# Shaping a minibinder against a DNA repair lyase

The starting design is a helical minibinder of 86 residues. It rests its third and fourth helices, and the loop between them, against the DNA-(apurinic or apyrimidinic site) lyase of Desulfurobacterium.

Target sequence: MNDKVYSKIKKSLSSLTIKDIIHIEENDPQFKALKRMYSHYGTNKVLFIKLVVINALLSYQLPMKGEKYWESFANYFSHNKNINSFPEFLKKNNYRLFNAKLKRFKKAREAVNEIFKTEKDLKNAINNIGEFLNRLSYLLNQKKDAKTVVFAIKMFIYACRIMYNKNIIAPKGIFIPMDSRIKSISDDKNFWKKLEKETKIPLIHIDAILWLSHEKWRK

Starting binder: SSEEAGLVYRKIVELRAEGISQEQFDQLMEIYAELFRVKAADGGLSEEQFEEARRMQKEIAEDVSDGDDDIEDAIEMQEELVEMVQ

This is the structural model for those sequences.
Amino acid sequence: MNDKVYSKIKKSLSSLTIKDIIHIEENDPQFKALKRMYSHYGTNKVLFIKLVVINALLSYQLPMKGEKYWESFANYFSHNKNINSFPEFLKKNNYRLFNAKLKRFKKAREAVNEIFKTEKDLKNAINNIGEFLNRLSYLLNQKKDAKTVVFAIKMFIYACRIMYNKNIIAPKGIFIPMDSRIKSISDDKNFWKKLEKETKIPLIHIDAILWLSHEKWRK
Amino acid sequence: SSEEAGLVYRKIVELRAEGISQEQFDQLMEIYAELFRVKAADGGLSEEQFEEARRMQKEIAEDVSDGDDDIEDAIEMQEELVEMVQ
Repeated sequence: MNDKVYSKIKKSLSSLTIKDIIHIEENDPQFKALKRMYSHYGTNKVLFIKLVVINALLSYQLPMKGEKYWESFANYFSHNKNINSFPEFLKKNNYRLFNAKLKRFKKAREAVNEIFKTEKDLKNAINNIGEFLNRLSYLLNQKKDAKTVVFAIKMFIYACRIMYNKNIIAPKGIFIPMDSRIKSISDDKNFWKKLEKETKIPLIHIDAILWLSHEKWRK
Repeated sequence: SSEEAGLVYRKIVELRAEGISQEQFDQLMEIYAELFRVKAADGGLSEEQFEEARRMQKEIAEDVSDGDDDIEDAIEMQEELVEMVQ
């Protein structure tokens, strides 16, 4: 582990306020895609959140860049407001390991149908994101720090900010999605736990900040 | 042989040490060997295609070590991967 890398990241993060974090995340192409998609949904928040969570859980082994994948998702489901249209969407846009993804889709659909029966269930999940994570982990039989499960929490937060126009922030203690980009900085879980503790910024938001703000802050 | 193939092999060995069963290890090793046979077949994989398939295999195996996926699902994914490239 390189202490210079840790110090550089910590210094960059320590100057950020919550408003800074939200502004940075609003420039995420994935956030923008969801905002455009939601304009087609009127008051149907339950369907919108189900689609977003399912798509995040399927966001692995992608045949294209993640940003493009989420644009394709938003375009398709702006006009195809039906969870059962996912197999058609997957075959065209997320076809690597299609049969495995179809199996995971069925589990994900069952999980979101169990969690989000009404808008009250959605509001309960917003009020206790840690409990939502625990339920999702349990129903999927995946660990709480599994990268697609944690990514689903990130996209859930984006969607909820859009649907309710509120500055929702993740609680601390939800881990960072340990994908290849994050692992290239550090594969040591203690590196990330220490960073969260010292900066007081939840790891889900650190993930977004590292990739979005780094590129945009270099001139 | 490729550098990615060596990394996949080492990861399968690590999974055995981490506690997957002998049967599960043997299944992964058979799938590992099958990709070599697919590459070598007439009209088989280009070097680039083989390296990409091995990169996918490595990620699937790493996800088991990380606790992201269980071993039974990972074996199914590895089987599907080899079928996809045939």

The binder's acidic side chains meet lysines and arginines on the target, while its Ile60, Met77 and Met84 gather around target Leu97. All structures and binding effects here are computed, not measured. Every swap is in the binder, and each design is built on the best design so far and compared with it.

## 1. Met56Thr and Met84Phe

Met56 lies against target Gln61 and Arg96, and Met84 against target Leu97. Does this design hold the target more tightly?

Prediction: Seemingly not; its grip loosens greatly.

No reliable bound structure emerges. Phenylalanine may be too rigid beside target Leu97, but either swap could be responsible.

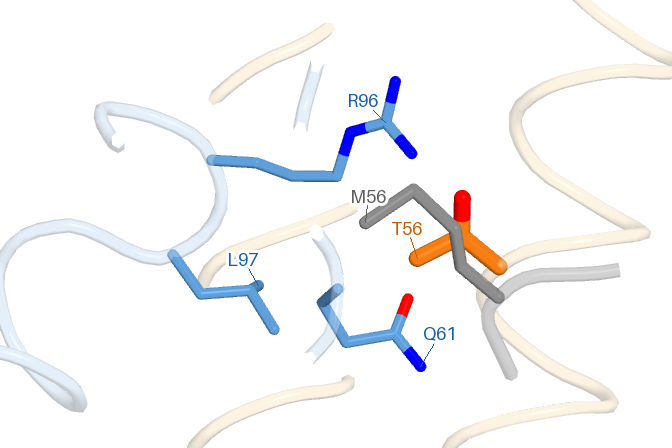
Met56Thr near target Gln61, Arg96 and Leu97, with the old side chain gray, the new one orange and target residues blue. In every panel, a dashed line is a polar contact in that particular model; the description keeps to bonds found in a majority of the models.

## 2. Glu52Phe and Gly67Pro

Glu52 forms a salt bridge with target Arg96, and Gly67 grazes target Lys143. How do these swaps affect the thermodynamic favorability of binding?

Prediction: It drops sharply.

The binder's placement becomes uncertain. Phenylalanine cannot pair with a charge, and proline may forbid a loop shape that glycine allows.

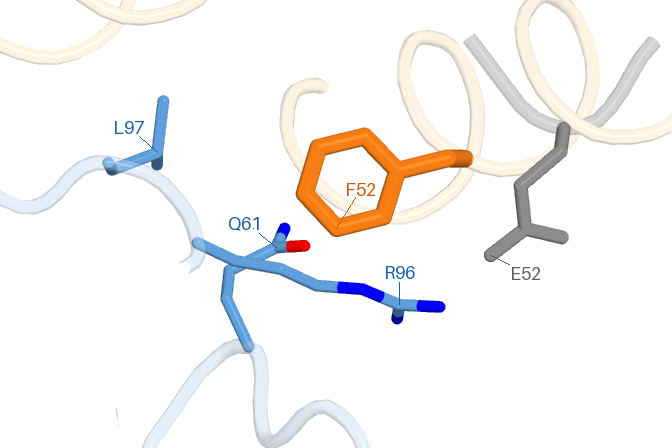
Glu52Phe, overlaid on the earlier pose, near target Gln61, Arg96 and Leu97.

## 3. Asp69Asn and Glu80Asp

Asp69 pairs with target Arg104, while Glu80 hydrogen-bonds to the backbone of target Phe98, Asn99 and Ala100. How does this design compare with the start?

Prediction: It binds far worse.

Its contacts cannot be assigned reliably. Aspartate is one carbon shorter than glutamate and may fall short of that backbone.

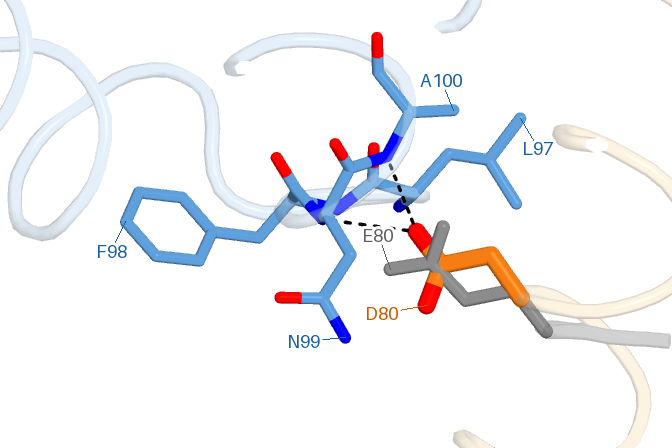
Glu80Asp beside target Leu97, Phe98, Asn99 and Ala100.

## 4. Glu72Gln and Met84Glu

Glu72 has no lasting partner on the target, whereas Met84 covers target Leu97. Claim: these swaps make a better binder. Agree or disagree?

Prediction: Disagree; it binds much worse.

No convincing complex forms in the model. Placing a charge against a nonpolar leucine is a plausible cost.

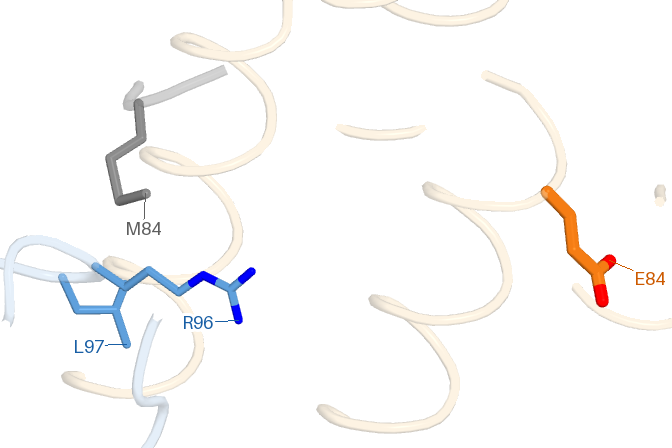
Met84Glu, overlaid on the earlier pose, beside target Arg96 and Leu97.

## 5. Met56Ser and Ile60Leu

Met56 contacts target Gln61 and Arg96, and Ile60 leans on target Leu97. Do these swaps tighten the hold?

Prediction: Seemingly not; the grip loosens.

Ser56 hydrogen-bonds to target Gln61 and Arg96, and Leu60 touches target Gln61 and Leu97. Perhaps the new bonds do not repay the altered packing.

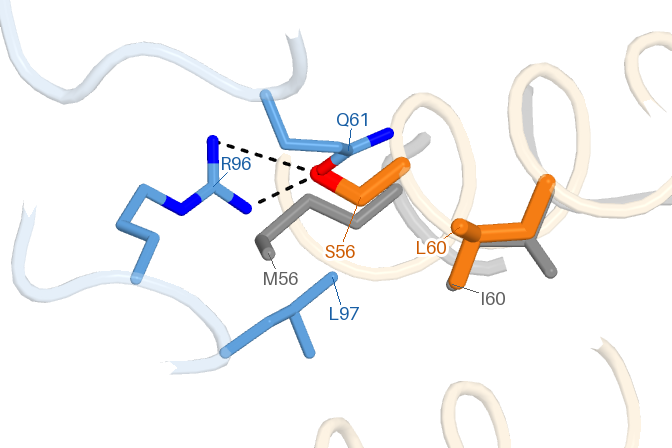
Met56Ser and Ile60Leu with target Gln61, Arg96 and Leu97.

## 6. Glu59Asp and Asp69Asn

Glu59 hydrogen-bonds to target Gln61, and Asp69 makes a salt bridge with target Arg104. What happens to the favorability of binding?

Prediction: It rises greatly, and both swaps carry forward.

Asp59 and Asn69 only brush those partners, and binder Asp68 loses its bond to the backbone of target Lys147. However, binder Glu62 now pairs with target Lys183, and binder Ser65 and Gly67 bond through their backbones to target Lys143. Removing a charge from this acidic loop may let it settle differently. Since Asn69 is tolerated here, suspicion in design 3 falls on Glu80Asp.

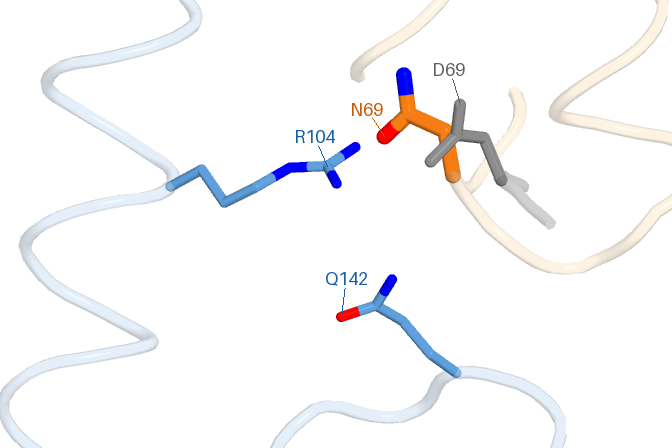
Asp69Asn with target Arg104 and Gln142.

## 7. Ile60Leu and Asp66Glu

Ile60 sits against target Leu97, and Asp66 pairs with target Lys183. How does this design compare with the best design so far?

Prediction: It binds far worse.

No dependable pose is found. Both swaps preserve chemical character, which suggests that branching or reach matters.

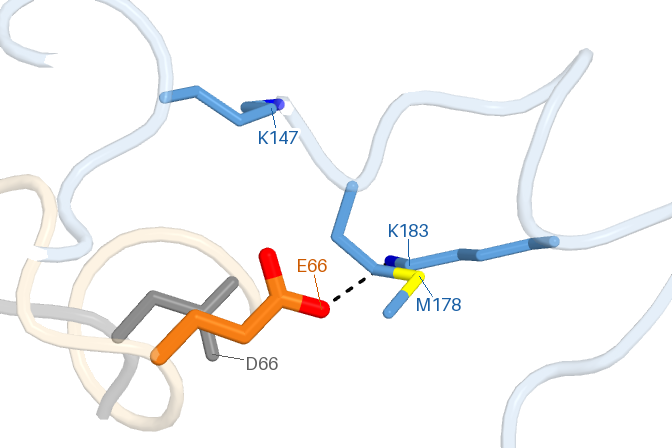
Asp66Glu near target Lys147, Met178 and Lys183.

## 8. Met56His and Met84Trp

Met56 rests on target Gln61 and Arg96, and Met84 now touches both target Arg96 and Leu97. Claim: these swaps improve binding. Agree or disagree?

Prediction: Disagree; binding is much weaker.

The binder cannot be placed with confidence. Rigid rings may fit poorly where flexible methionines adapt.

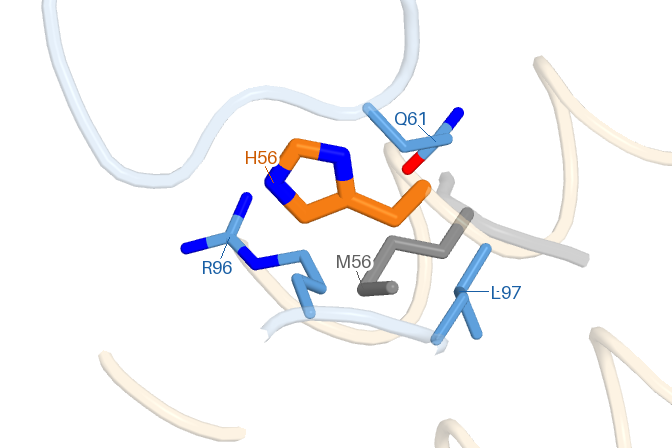
Met56His near target Gln61, Arg96 and Leu97.

## 9. Val38Ala and Asn69Asp

Val38, in the second helix, has no regular contact with the target, and Asn69 skims target Arg104. Does this design hold on more tightly?

Prediction: Seemingly not; its grip is far looser.

Asp69 restores the salt bridge, but the binder's backbone loses its bonds to target Lys143 and Arg104. Those bonds may be worth more than the charge pair, though Val38Ala could also contribute.

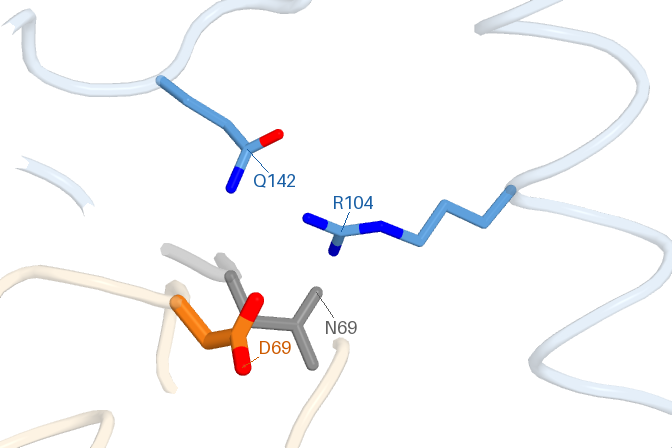
Asn69Asp with target Arg104 and Gln142.

## 10. Asp59Tyr and Asp66Tyr

Asp59 hardly reaches target Gln61, while Asp66 pairs with target Lys183. How does the favorability of binding respond?

Prediction: It falls steeply.

The bound arrangement is unresolved. Two bulky, neutral rings may crowd the interface while giving up attraction to the lysine.

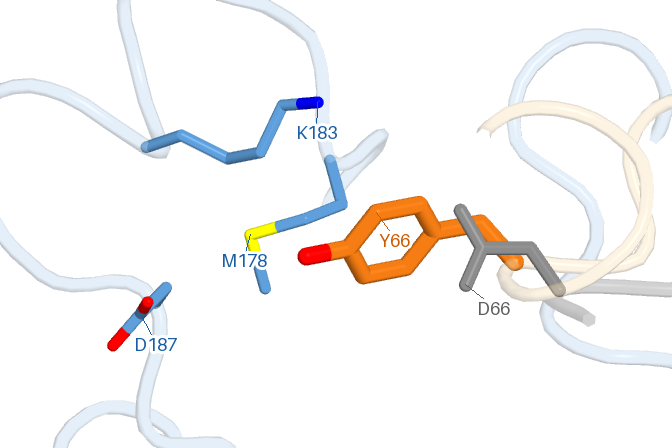
Asp66Tyr near target Met178, Lys183 and Asp187.

## 11. Glu52Gly and Asp63Glu

Glu52 and Asp63 form salt bridges with target Arg96 and Lys147, respectively. How does this design stand against the best design so far?

Prediction: It binds much worse.

There is no trustworthy pose to inspect. Glycine may destabilize the third helix, and the longer glutamate may misplace its charge.

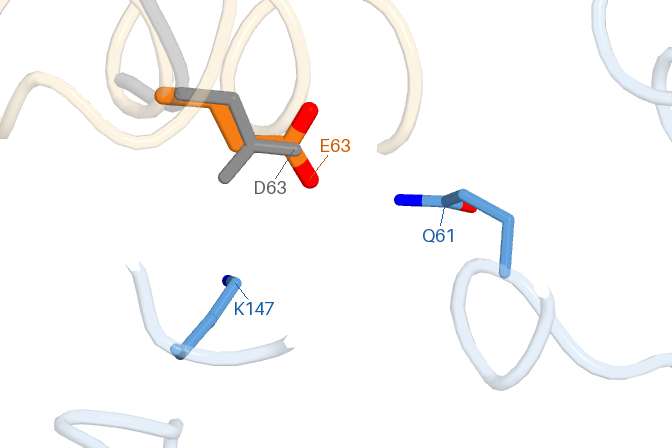
Asp63Glu with target Gln61 and Lys147.

## 12. Arg16Leu and Ala41Ser

Neither Arg16, in the first helix, nor Ala41, in a loop, consistently touches the target. Claim: this design is a better binder. Agree or disagree?

Prediction: Disagree; it binds far worse.

The new residues also lack target partners, yet binder Ser65, Gly67 and Asp68 lose backbone bonds to target Lys143 and Arg104. An indirect effect on the fold is possible, but the contacts do not reveal the cause.

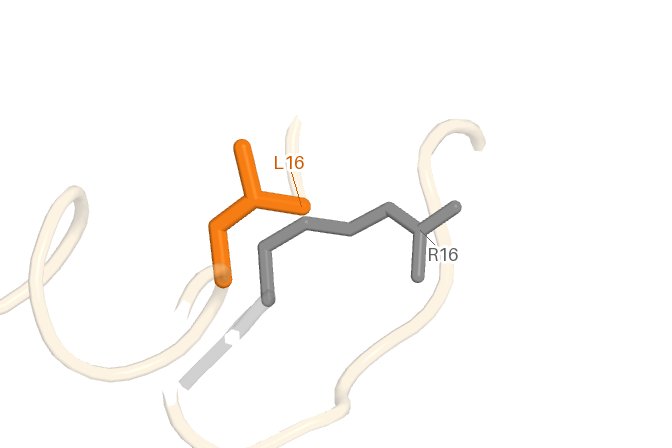
Arg16Leu, with no target residue near enough to draw.

## 13. Ile60Arg and Asp68Phe

Ile60 contacts target Leu97. Asp68 pairs with target Arg104, hydrogen-bonds to target Gln142 and Thr148, and lies against target Ala146. Is the hold tighter after these swaps?

Prediction: Seemingly not; it weakens greatly.

No clear binding mode remains. Phenylalanine cannot supply aspartate's polar contacts, and arginine may be unwelcome on this positively charged target surface.

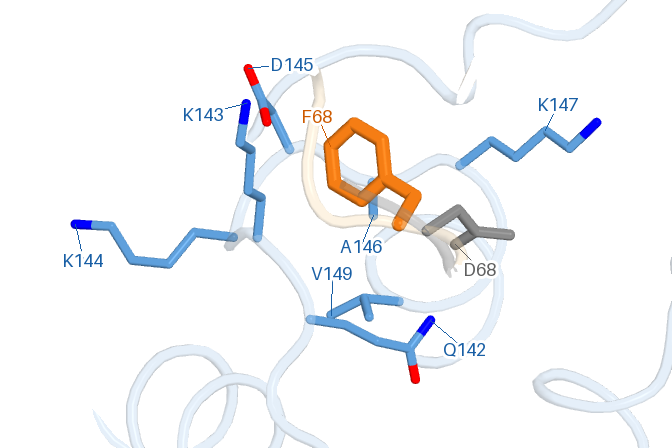
Asp68Phe, overlaid on the earlier pose, near target Gln142, Lys143, Ala146 and Lys147.

## 14. Met56Thr and Asp59Glu

Met56 lies along target Gln61 and Arg96, while Asp59 only grazes that glutamine. How is the favorability of binding affected?

Prediction: It goes up, and both swaps carry forward.

Thr56 hydrogen-bonds to target Arg96, and Glu59 regains its bond to target Gln61, although binder Glu52 loses its salt bridge. The new bonds may outweigh that loss, but neither swap can be credited alone. Met84Phe now looks the likelier problem in design 1.

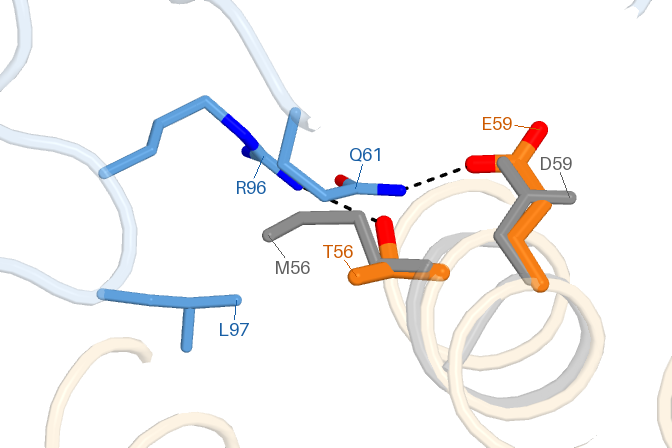
Met56Thr and Asp59Glu with target Gln61, Arg96 and Leu97.

## 15. Met77Glu and Leu81Tyr

Met77 now nestles against target Tyr60 and Ala100, and Leu81 lightly touches target Leu97. How does this design compare with the best design so far?

Prediction: It binds far worse.

Glu77 hydrogen-bonds to target Tyr60, and both new residues contact target Leu97. Yet the bonds to target Lys143 disappear, as does binder Asp68's salt bridge. Partly burying a charge may cost more than the added contacts return.

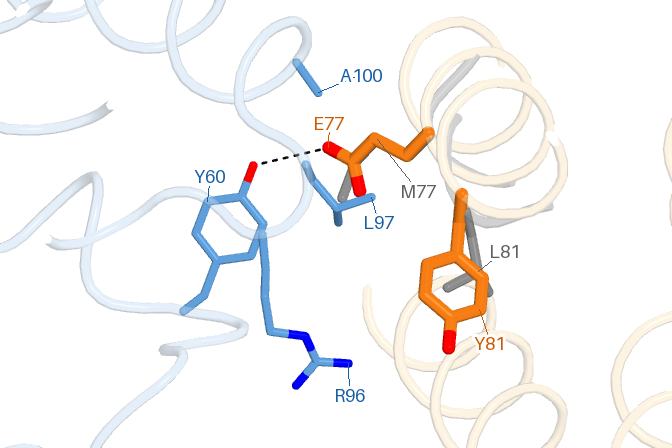
Met77Glu and Leu81Tyr with target Tyr60, Arg96, Leu97 and Ala100.

## 16. Gln27Glu and Lys39Glu

Both positions lie in the second helix, without persistent target contacts. Claim: these swaps strengthen binding. Agree or disagree?

Prediction: Disagree; binding is much worse.

Neither glutamate finds a target partner, and the binder's backbone bonds to target Lys143 and Arg104 vanish. The contacts do not explain this effect at a distance.

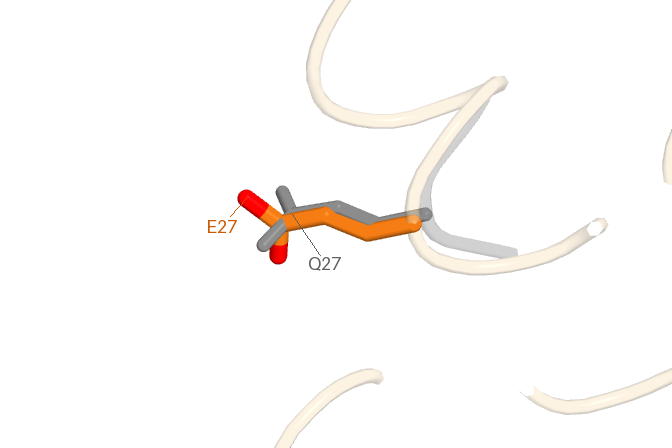
Gln27Glu, with no target residue close enough to show.

## 17. Asp68Asn and Glu80Met

Asp68 engages target Arg104, Gln142 and Thr148, while Glu80 bonds to the target backbone from Phe98 to Ala100. Does this design grip more tightly?

Prediction: Seemingly not; its grip loosens greatly.

The modelled complex is unreliable. Asparagine cannot form the salt bridge and methionine cannot replace glutamate's hydrogen bonds, so either may remove an anchor.

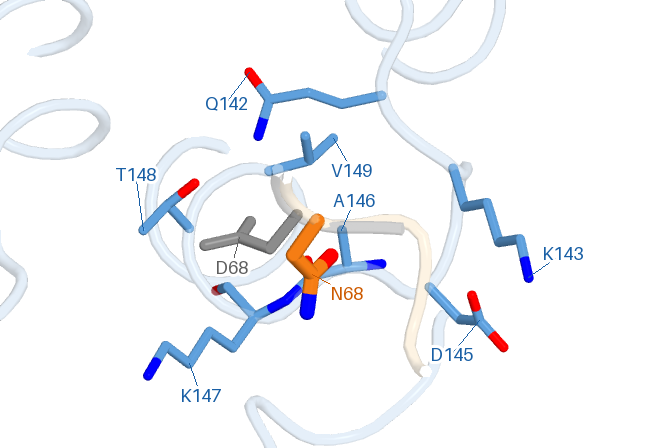
Asp68Asn, overlaid on the earlier pose, near target Gln142, Ala146 and Thr148.

## What the target wants

Design 14 is the best overall and is predicted to bind far better than the start. With position 59 back at glutamate, it differs only by Met56Thr and Asp69Asn.

Final binder: SSEEAGLVYRKIVELRAEGISQEQFDQLMEIYAELFRVKAADGGLSEEQFEEARRTQKEIAEDVSDGDNDIEDAIEMQEELVEMVQ

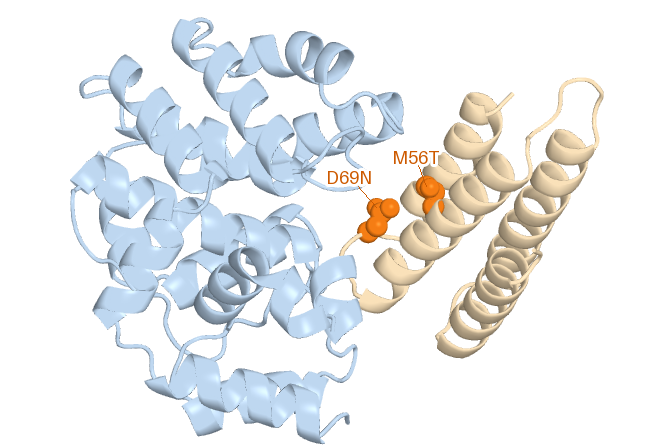
The final complex, with the target pale blue, the binder pale orange and side chains that differ from the start as orange spheres.

The predictions favor precisely placed acids. Binder Glu62 and Asp66 meet target Lys183, Asp63 meets target Lys147, and Asp73 and Glu76 meet target Lys103. Binder Asp68 and Glu80 appear to be anchors, each holding a network of hydrogen bonds.

They also favor nonpolar side chains at binder positions 60, 77 and 84, against the target's Tyr60, Leu97 and Ala100. Nearby, binder Thr56 and Glu59 offer hydrogen bonds to target Arg96 and Gln61. Neutral Asn69 accompanies the binder's backbone bonds to target Lys143 in both improved designs.

Because the swaps come in pairs, individual blame remains an inference. Still, the predictions disfavor designs that put charges or large rings in the nonpolar patch, resize the acids at 63, 66 or 80, or disturb the loop around Asp68. Even swaps away from the interface can cost that loop its modelled bonds.